# Mutating a minibinder against nucleoside 2-deoxyribosyltransferase

The target is nucleoside 2-deoxyribosyltransferase from unclassified Candidatus Saccharibacteria.

Target sequence: MEAKRKLYVGCGLTQAPEGFKDQVEELKDRLREDWDVMEFLGLVAGNEADVYRRDIVENVGGCDAFLGVCDEPSIGLGWELRESIGLGKPTLGVAHVDSKVTRLVLGAPAFNPNFRFRRYENMVEDVPAIVVEEFEVVRNGLLQTTKATFSRDL

Starting binder sequence: ELTPVERRALAYLRELKRLGYSPEERRRFAASLLSNVQWYHLSLGDPEGAAASADRFRRRYRRLR

Predicted structure:
């Protein structure tokens, strides 16, 4: 069995409604069927620079793909999205159909071919399929040569 | 000539070196970035560009590491 690709999931939780965090954790559990979902370890020890190093340098920089759950505004999530996009990583933002998301994020796909934004009605039921569609469709829509060019051999 | 995404990826690896990451640690990041520079071109519908990007990245990485 090939090693699973690494997925980092970013989410603003500070002002999220009760139960929202549980939904995000359940979503991560569903995604673990296909992905090595990265753990955020930066808040355990160290100073502010260590938090930035673990979150941005190691987790965002080290992931194979990034999923941003954008329902709740978060400066940290915005930083994560921008870094992922800038490094060329497959980047997907999602939010509930009723969530208000800044037009800056919604406009970013027009300028960043590695970034897509999608809406869900039920996070746990819908987002896993959206992740498959958006992170696998490029491979399926481009002939099998993409698998060879996806080699990680340095 | 490197594309912007390739330049960003290589700059990231140089920064990891400056920050004290070992060659082995940096190789893991480089493998992910190699995948990402290819995916970037595939998301533009450009499989030939993806292959060329991978070749350029590998050559530069070997000089960098």
């Amino acid at each position: 069995m090939e090693a699973k690709r690494k997925l980092y999931v970013g989410c603003g939780l500070t002002q999220a409604p009760e139960g929202f965090k549980d939904q995000v954790e359940e979503l991560k559990d569903r995604l673990r069927e296909d992905w090595d979902v990265m753990e955020f370890l930066g808040l355990v020890a160290g100073n502010e620079a260590d938090v930035y190093r673990r979150d941005i340098v190691e987790n965002v920089g080290g992931c194979d793909a990034f999923l941003g759950v954008c329902d709740e505004p978060s400066i940290g999530l915005g930083w994560e999205l921008r870094e992922s996009i800038g490094l060329g990583k497959p980047t997907l933002g999602v939010a509930h159909v009723d969530s208000k998301v800044t037009r800056l994020v919604l406009g970013a796909p027009a300028f960043n071919p590695n970034f897509r934004f999608r809406r869900y009605e039920n996070m746990v039921e819908d987002v896993p399929a959206i992740v498959v569609e958006e992170f696998e469709v490029v491979r399926n829509g481009l002939l099998q040569t993409t698998k060879a060019t996806f080699s990680r051999d340095l | 000539e490197l594309t912007p995404v390739e330049r960003r990826a290589l700059a990231y690896l140089r920064e990891l070196k400056r920050l004290g990451y070992s060659p082995e640690e940096r190789r893991r990041f480089a493998a992910s970035l190699l995948s990402n520079v290819q995916w970037y071109h595939l998301s533009l519908g450009d499989p030939e560009g993806a292959a060329a990007s991978a070749d350029r990245f590998r050559r530069r990485y070997r000089r960098l590491r």

All structures here are computer models, and every effect on binding is predicted from them rather than measured.

## Around target E58 and the target's C-terminus

The first variant carries F29L, in the binder's second helix, where the phenylalanine lies against target E58, G61 and G62. Compared with the parent sequence (the best design so far, here the starting one), F29L is predicted to make a poorer binder and is dropped. The variant cannot be placed reliably on the target. Glycines leave a helix's backbone exposed, and a flat ring may cover that surface better than a branched leucine.

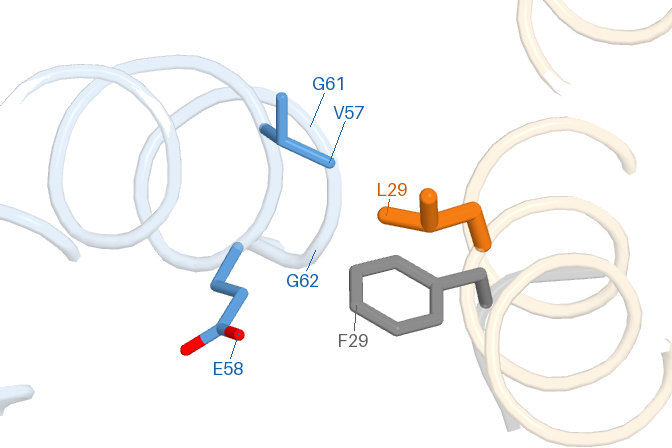
F29L beside target V57, E58, G61 and G62, with the old side chain gray, the new one orange and target residues blue. Only one of the repeated predictions is pictured each time, with dashes for its possible hydrogen bonds; the text counts only contacts that most of the models share.

Y21V changes a binder loop tyrosine that hydrogen-bonds to target R53 and E58 and rests against E58. The computed interface is likely worse than the parent's, so Y21 stays. No dependable binding arrangement emerges. Valine is short and has no polar side-chain group, so it probably loses both the reach and the hydrogen bonds.

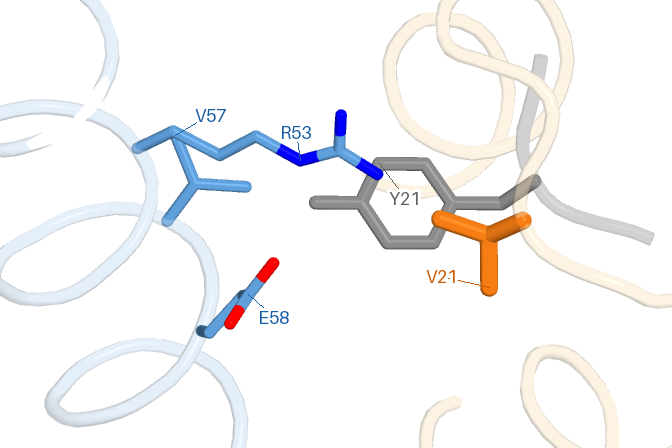
Y21V with target R53, V57 and E58.

R62P replaces an arginine in the binder's third helix that makes no consistent contact with the target. Predicted affinity is lower than the parent's, and the mutation is discarded. The modelled placement is uncertain, so contacts offer no explanation. Proline lacks the backbone NH that helical hydrogen bonding needs, and it may disturb the binder's own fold.

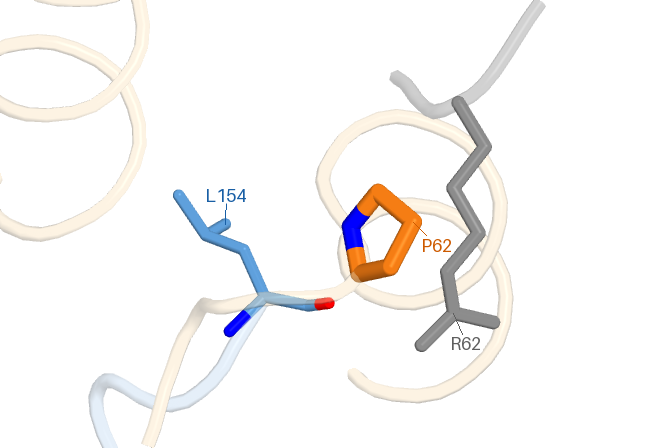
R62P laid onto the parent's pose, near target L154.

F29T returns to the binder's ring over target E58, G61 and G62. It is predicted to bind more poorly than the parent sequence, which keeps F29. Again there is no trustworthy model of the complex. Neither hydrophobic leucine nor small, polar threonine substitutes here, suggesting that the ring's size and shape matter.

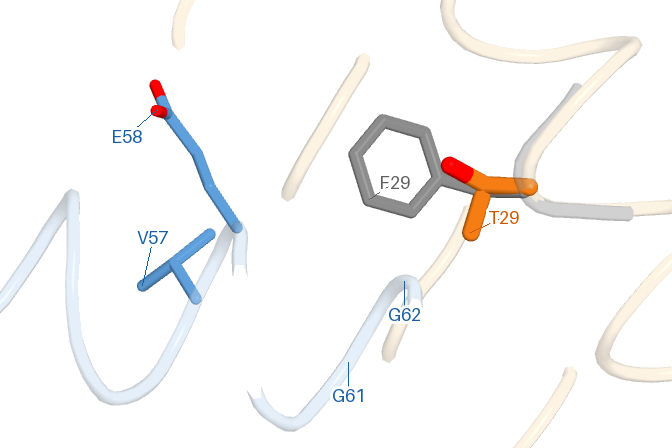
F29T with target V57, E58, G61 and G62.

F57L alters a phenylalanine in the binder's third helix that only grazes L154, the last residue of the target chain. The computed interface is likely on a par with the parent's, and the mutation is not adopted. L57 makes no lasting target contact. Binder Q38 and W39 gain contact with target L142, while binder A30 loses target L154, and binder A31 and L34 lose target R152. These changes may roughly cancel.

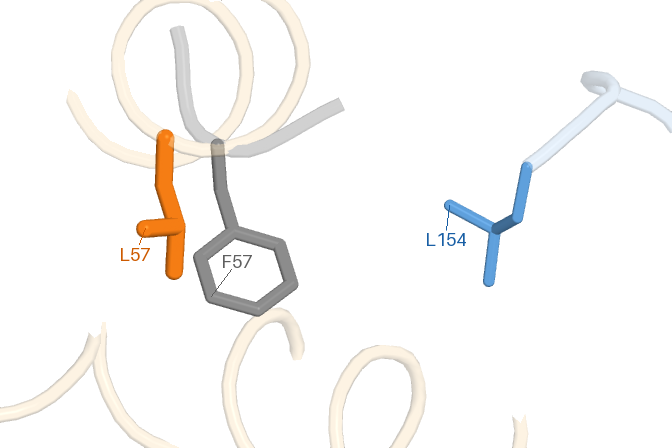
F57L near target L154.

## Along the binder's second helix

R27L/L42Q/S43Y changes three residues of this helix: R27 touches target L154, L42 touches target T146 and F150, and S43 touches target P113. Predicted affinity falls below the parent's, and none of the three is kept. No reliable complex is found. Making a hydrophobic contact polar at position 42 could be costly, as could crowding at 43, but the variant cannot separate these effects from that of R27L.

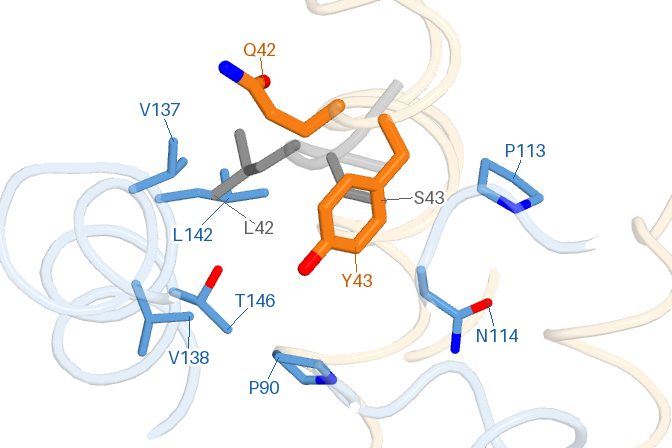
S43Y and L42Q among target P90, P113, N114, V137, V138, L142 and T146.

S32N replaces a binder serine that hydrogen-bonds to target D64 and K89 and to the backbone of target C63. It is predicted to make a better binder, and the variant becomes the parent sequence. In this model N32 keeps only the C63 bond. Binder N36 also loses its bonds to target K89 and the D64 backbone, and binder Q38 loses its bond to the backbone of target F150. The longer amide may suit this polar loop, but the contacts do not explain the gain.

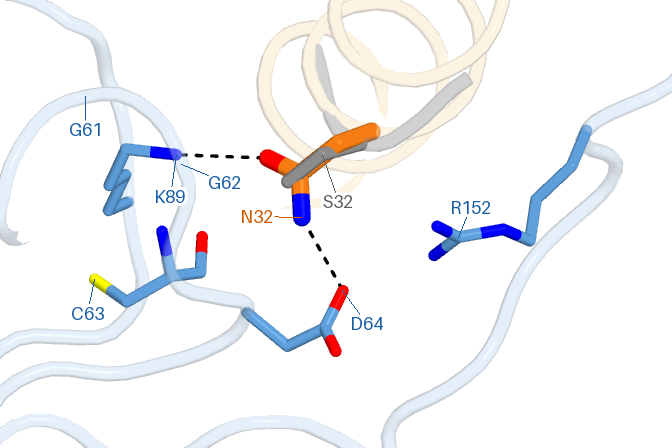
S32N with target G61, G62, C63, D64, K89 and R152.

Q38T shortens a binder glutamine that now leans on target F150 and hydrogen-bonds to the backbone of target S151. The modelled interface is likely worse than that of the new parent, so Q38 remains. T38 touches target T146, and the binder shifts: its W39 trades target F150 for L142, while its A30 and L34 lose target L154 and R152, respectively. Threonine is probably too short to hold this stretch of the target in the same way.

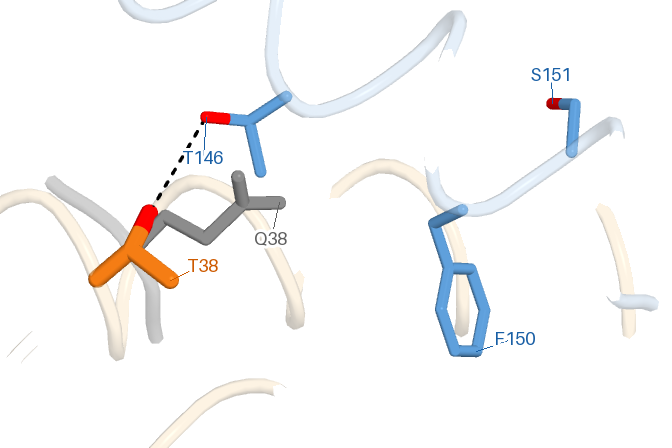
Q38T with target T146, F150 and S151.

## Facing target V57, E58 and L87

Y21F removes just the hydroxyl from the binder's loop tyrosine, which in the current parent both touches and hydrogen-bonds to target E58. Predicted affinity is lower, and the tyrosine is retained. F21 settles against target R53 and V57 with no hydrogen bond, and binder A30 loses target L154. Read alongside Y21V, this suggests that hydrophobic contact alone is insufficient beside these charged residues.

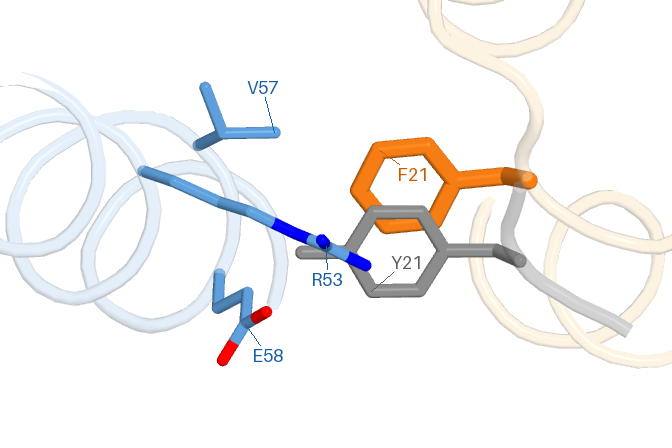
Y21F with target R53, V57 and E58.

Y12F makes the same chemical change in the binder's first helix. Here the tyrosine lies against target V57, G61 and L87 and hydrogen-bonds to the V57 backbone. The variant is predicted to bind better and becomes the parent sequence. F12 keeps the same packing partners, binder Y21 gains contact with target V57, and binder N36 regains its bond to target K89. In this largely nonpolar patch, the hydroxyl's bond may not repay the cost of shedding water. The value of a hydroxyl seems to depend on its surroundings.

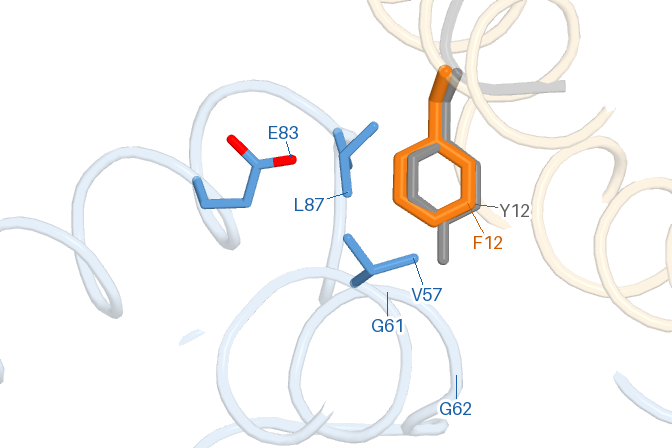
Y12F with target V57, G61, G62, E83 and L87.

L33F enlarges a residue of the binder's second helix that rests on target L87. The computed interface is likely better than the parent's, and F33 is carried forward. The ring still meets L87. Binder A31 gains target F150 and binder W39 gains target N114, while binder N36 loses its bond to target K89 and binder Q38 leaves F150. A broader side chain may cover L87 more fully, though the scattered changes leave the cause uncertain.

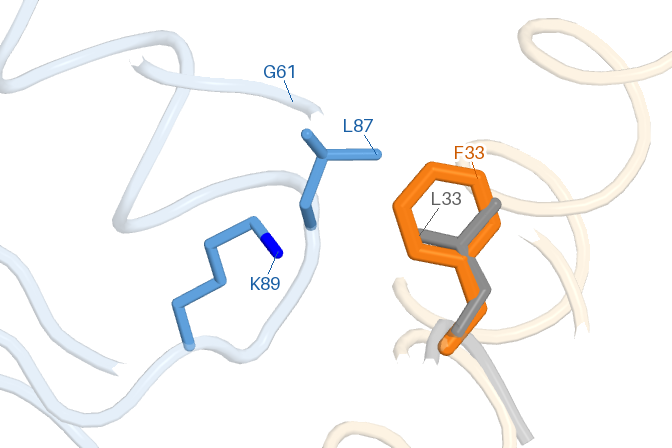
L33F with target G61, L87 and K89.

## The binder's third helix and the target loops at P90 and P113

A51E puts a charge on the binder's third helix, where alanine has no regular target partner. Predicted affinity is similar to the parent's, and the parent stands. E51 finds no partner either, so it probably faces solvent, where glutamate is easily accommodated.

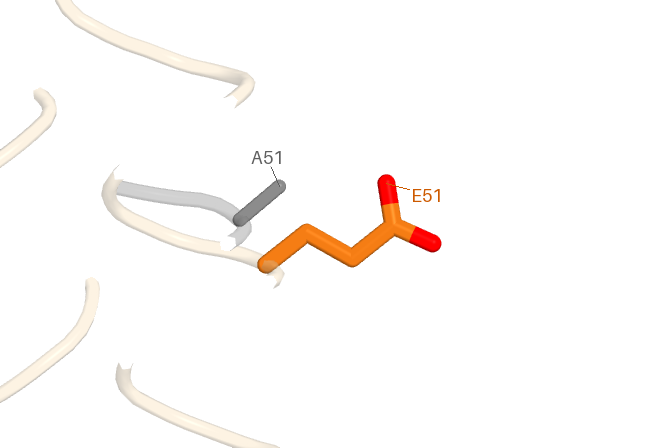
A51E, with no target residue close enough to be drawn.

L44I swaps a leucine in the binder's second helix, touching target P113, for its isomer. Binding is predicted to be essentially unchanged, so L44 stays. I44 touches the same proline, suggesting that this contact is not sensitive to where the side chain branches.

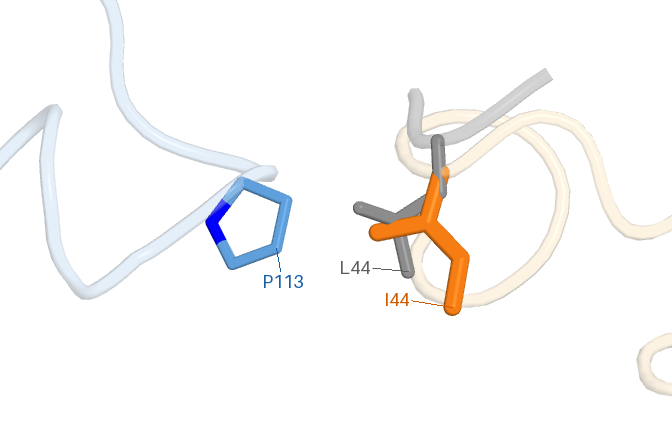
L44I beside target P113.

A9G/W39Y/L64M places a mutation in each binder helix. A9 only brushes target L87, W39 lies against target P90, N114, V138 and R139, and L64 has no persistent target contact. The modelled interface is likely better than the parent's, and all three mutations enter the parent sequence. Y39 keeps P90, N114 and V138 and exchanges R139 for V137, while G9 and M64 remain as marginal as their predecessors. Binder R58 gains target F150, and binder N32 loses a bond it had formed to the backbone of target G62. A better fit of the smaller ring is plausible, but no variant tests W39Y alone, so the gain belongs to the set.

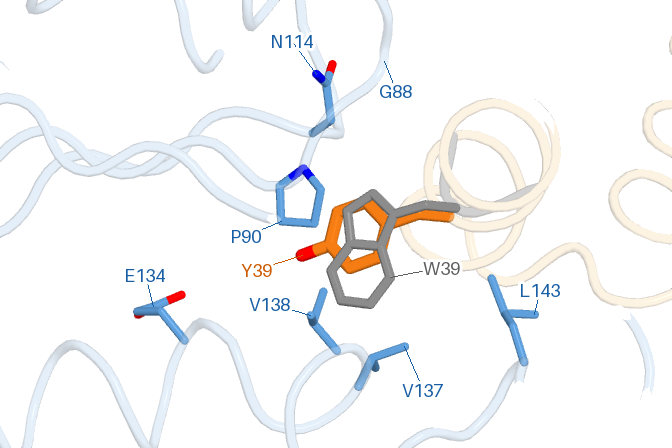
W39Y among target residues including P90, N114, V137 and V138.

## The binder's first helix and the target's C-terminal stretch

G9M/F12Y/Q38Y changes three binder residues: G9 skims target L87, F12 covers target V57, G61 and L87, and Q38 now touches target T146. Predicted affinity is far lower than the parent's, and the set is rejected. M9 presses on L87, Y12 hydrogen-bonds to the backbone of target I56 and V57 but leaves G61, and Y38 meets target L143 and T146. Binder L34 and R58 gain target L154, while binder R8 loses L87 and binder Y39 loses target V138. A penalty for restoring the hydroxyl would agree with Y12F, but added bulk at 9 or 38 could also displace neighbours. New contacts do not guarantee a better prediction.

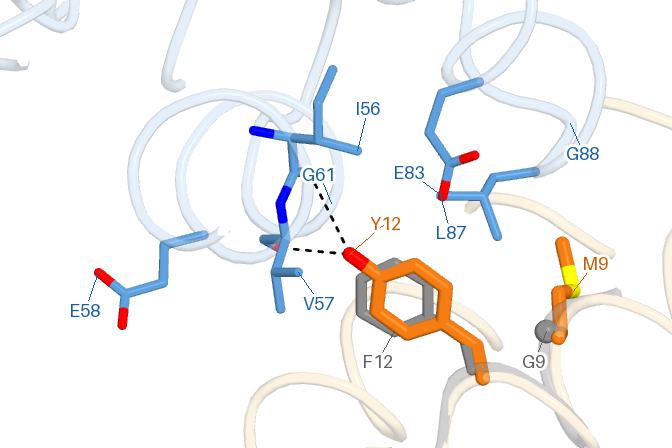
F12Y and G9M with target residues including I56, V57, G61 and L87.

A30L enlarges an alanine in the binder's second helix that makes only glancing contact with target L154. It is predicted to make a far poorer binder than the parent sequence, and A30 is kept. L30 touches L154 just as lightly, while binder R27 and Y61 lose L154 and binder R58 loses target F150. The small alanine probably leaves room for the target's tail to settle against the second and third helices, so a position can matter while touching very little.

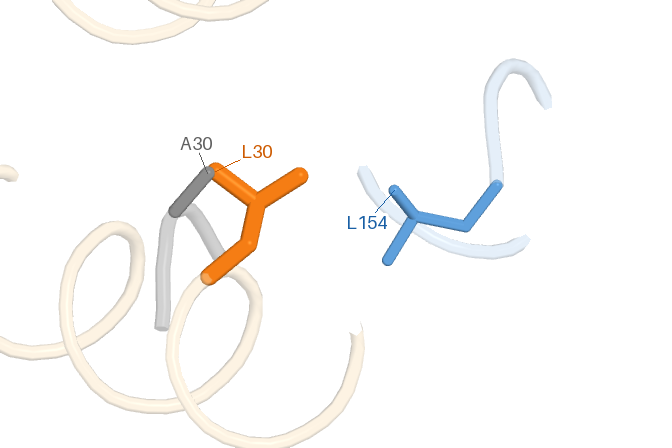
A30L near target L154.

## The target's tail and the loop at P113

R65D reverses the side-chain charge of the binder's terminal residue, which hydrogen-bonds to the backbone of target L154. The computed interface is likely equal to the parent's, so the parent is retained. D65 has no stable target contact. Binder A30 gains L154, binder L34 moves from target F150 to R152 and L154, and binder R58 loses F150. The tail may rearrange enough to compensate, or the terminal bond may simply be worth little.

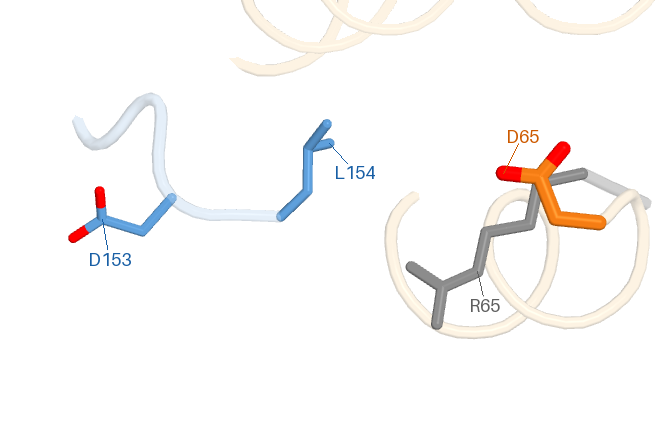
R65D near target D153 and L154.

S43I replaces a serine in the binder's second helix that sits against target P113. Predicted affinity is similar to the parent's, and the mutation is not taken up. I43 reaches target N114 as well as P113. Binder N36 gains a bond to the backbone of target L87, while binder V5 loses contact with that leucine. Extra hydrophobic surface here appears to bring no net benefit.

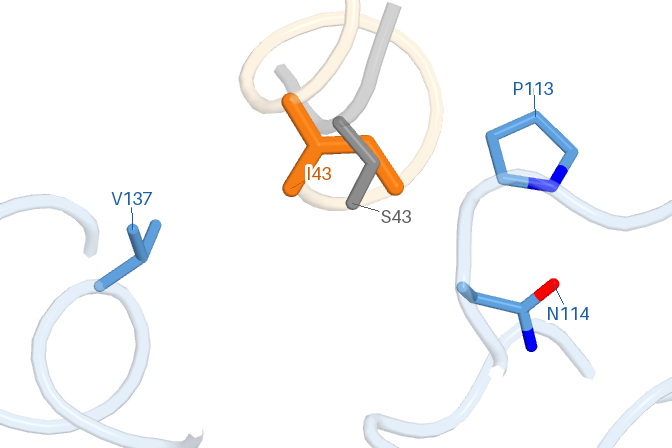
S43I with target P113, N114 and V137.

A31I/R58E/R65Q alters three binder residues facing the tail. A31 lightly touches target K147, S151 and L154, R58 lies on target F150, and R65 bonds to the L154 backbone. Binding is predicted to be about the same, and the parent sequence stays. I31 and E58 both contact F150, E58 comes close to the negative charge of target D153, and Q65 has no consistent partner. Added packing might offset the repulsion and the lost bond, or each effect may be small.

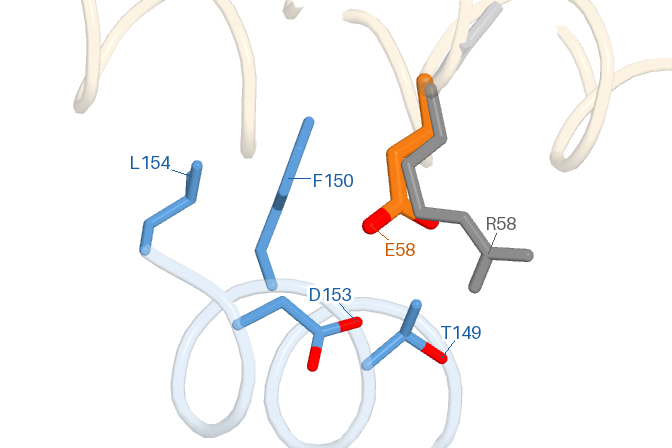
R58E with target T149, F150, D153 and L154.

## The interface as a whole

The best design overall carries A9G/Y12F/S32N/L33F/W39Y/L64M. It is predicted to bind far better than the starting design, and its interface is modelled with confidence.

Final binder sequence: ELTPVERRGLAFLRELKRLGYSPEERRRFAANFLSNVQYYHLSLGDPEGAAASADRFRRRYRRMR

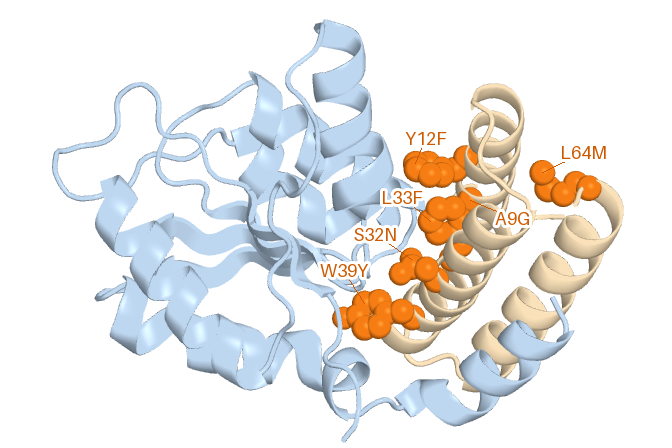
The whole final complex, with the target pale blue, the binder pale orange and side chains that differ from the start shown as orange spheres.

The predictions favor phenylalanines at binder positions 12, 29 and 33, covering the largely nonpolar surface of target V57, G61, G62 and L87. Polar contacts border these rings. In the final model, binder Y21 hydrogen-bonds to target R53 and E58, and binder N32 bonds to target D64, K89 and the C63 backbone. Binder R8 forms a salt bridge with target E83, although no variant tests it.

Farther along the second helix, the favored design sets a tyrosine at 39, adopted as part of a set, against target P90, N114, V137 and V138. Glutamine is preferred to threonine at binder position 38, and alanine is strongly preferred to leucine at 30. Binder positions 43, 44, 51, 57 and 65 each tolerate the single mutation tried there, without predicted gain.

The predictions argue against losing the ring at binder position 29, removing the hydroxyl at 21, keeping one at 12, adding bulk at 30 or putting proline in the third helix at 62. They favor aromatic rings on the target's nonpolar patch, hydrogen-bonding groups beside its charged residues, and room for its tail.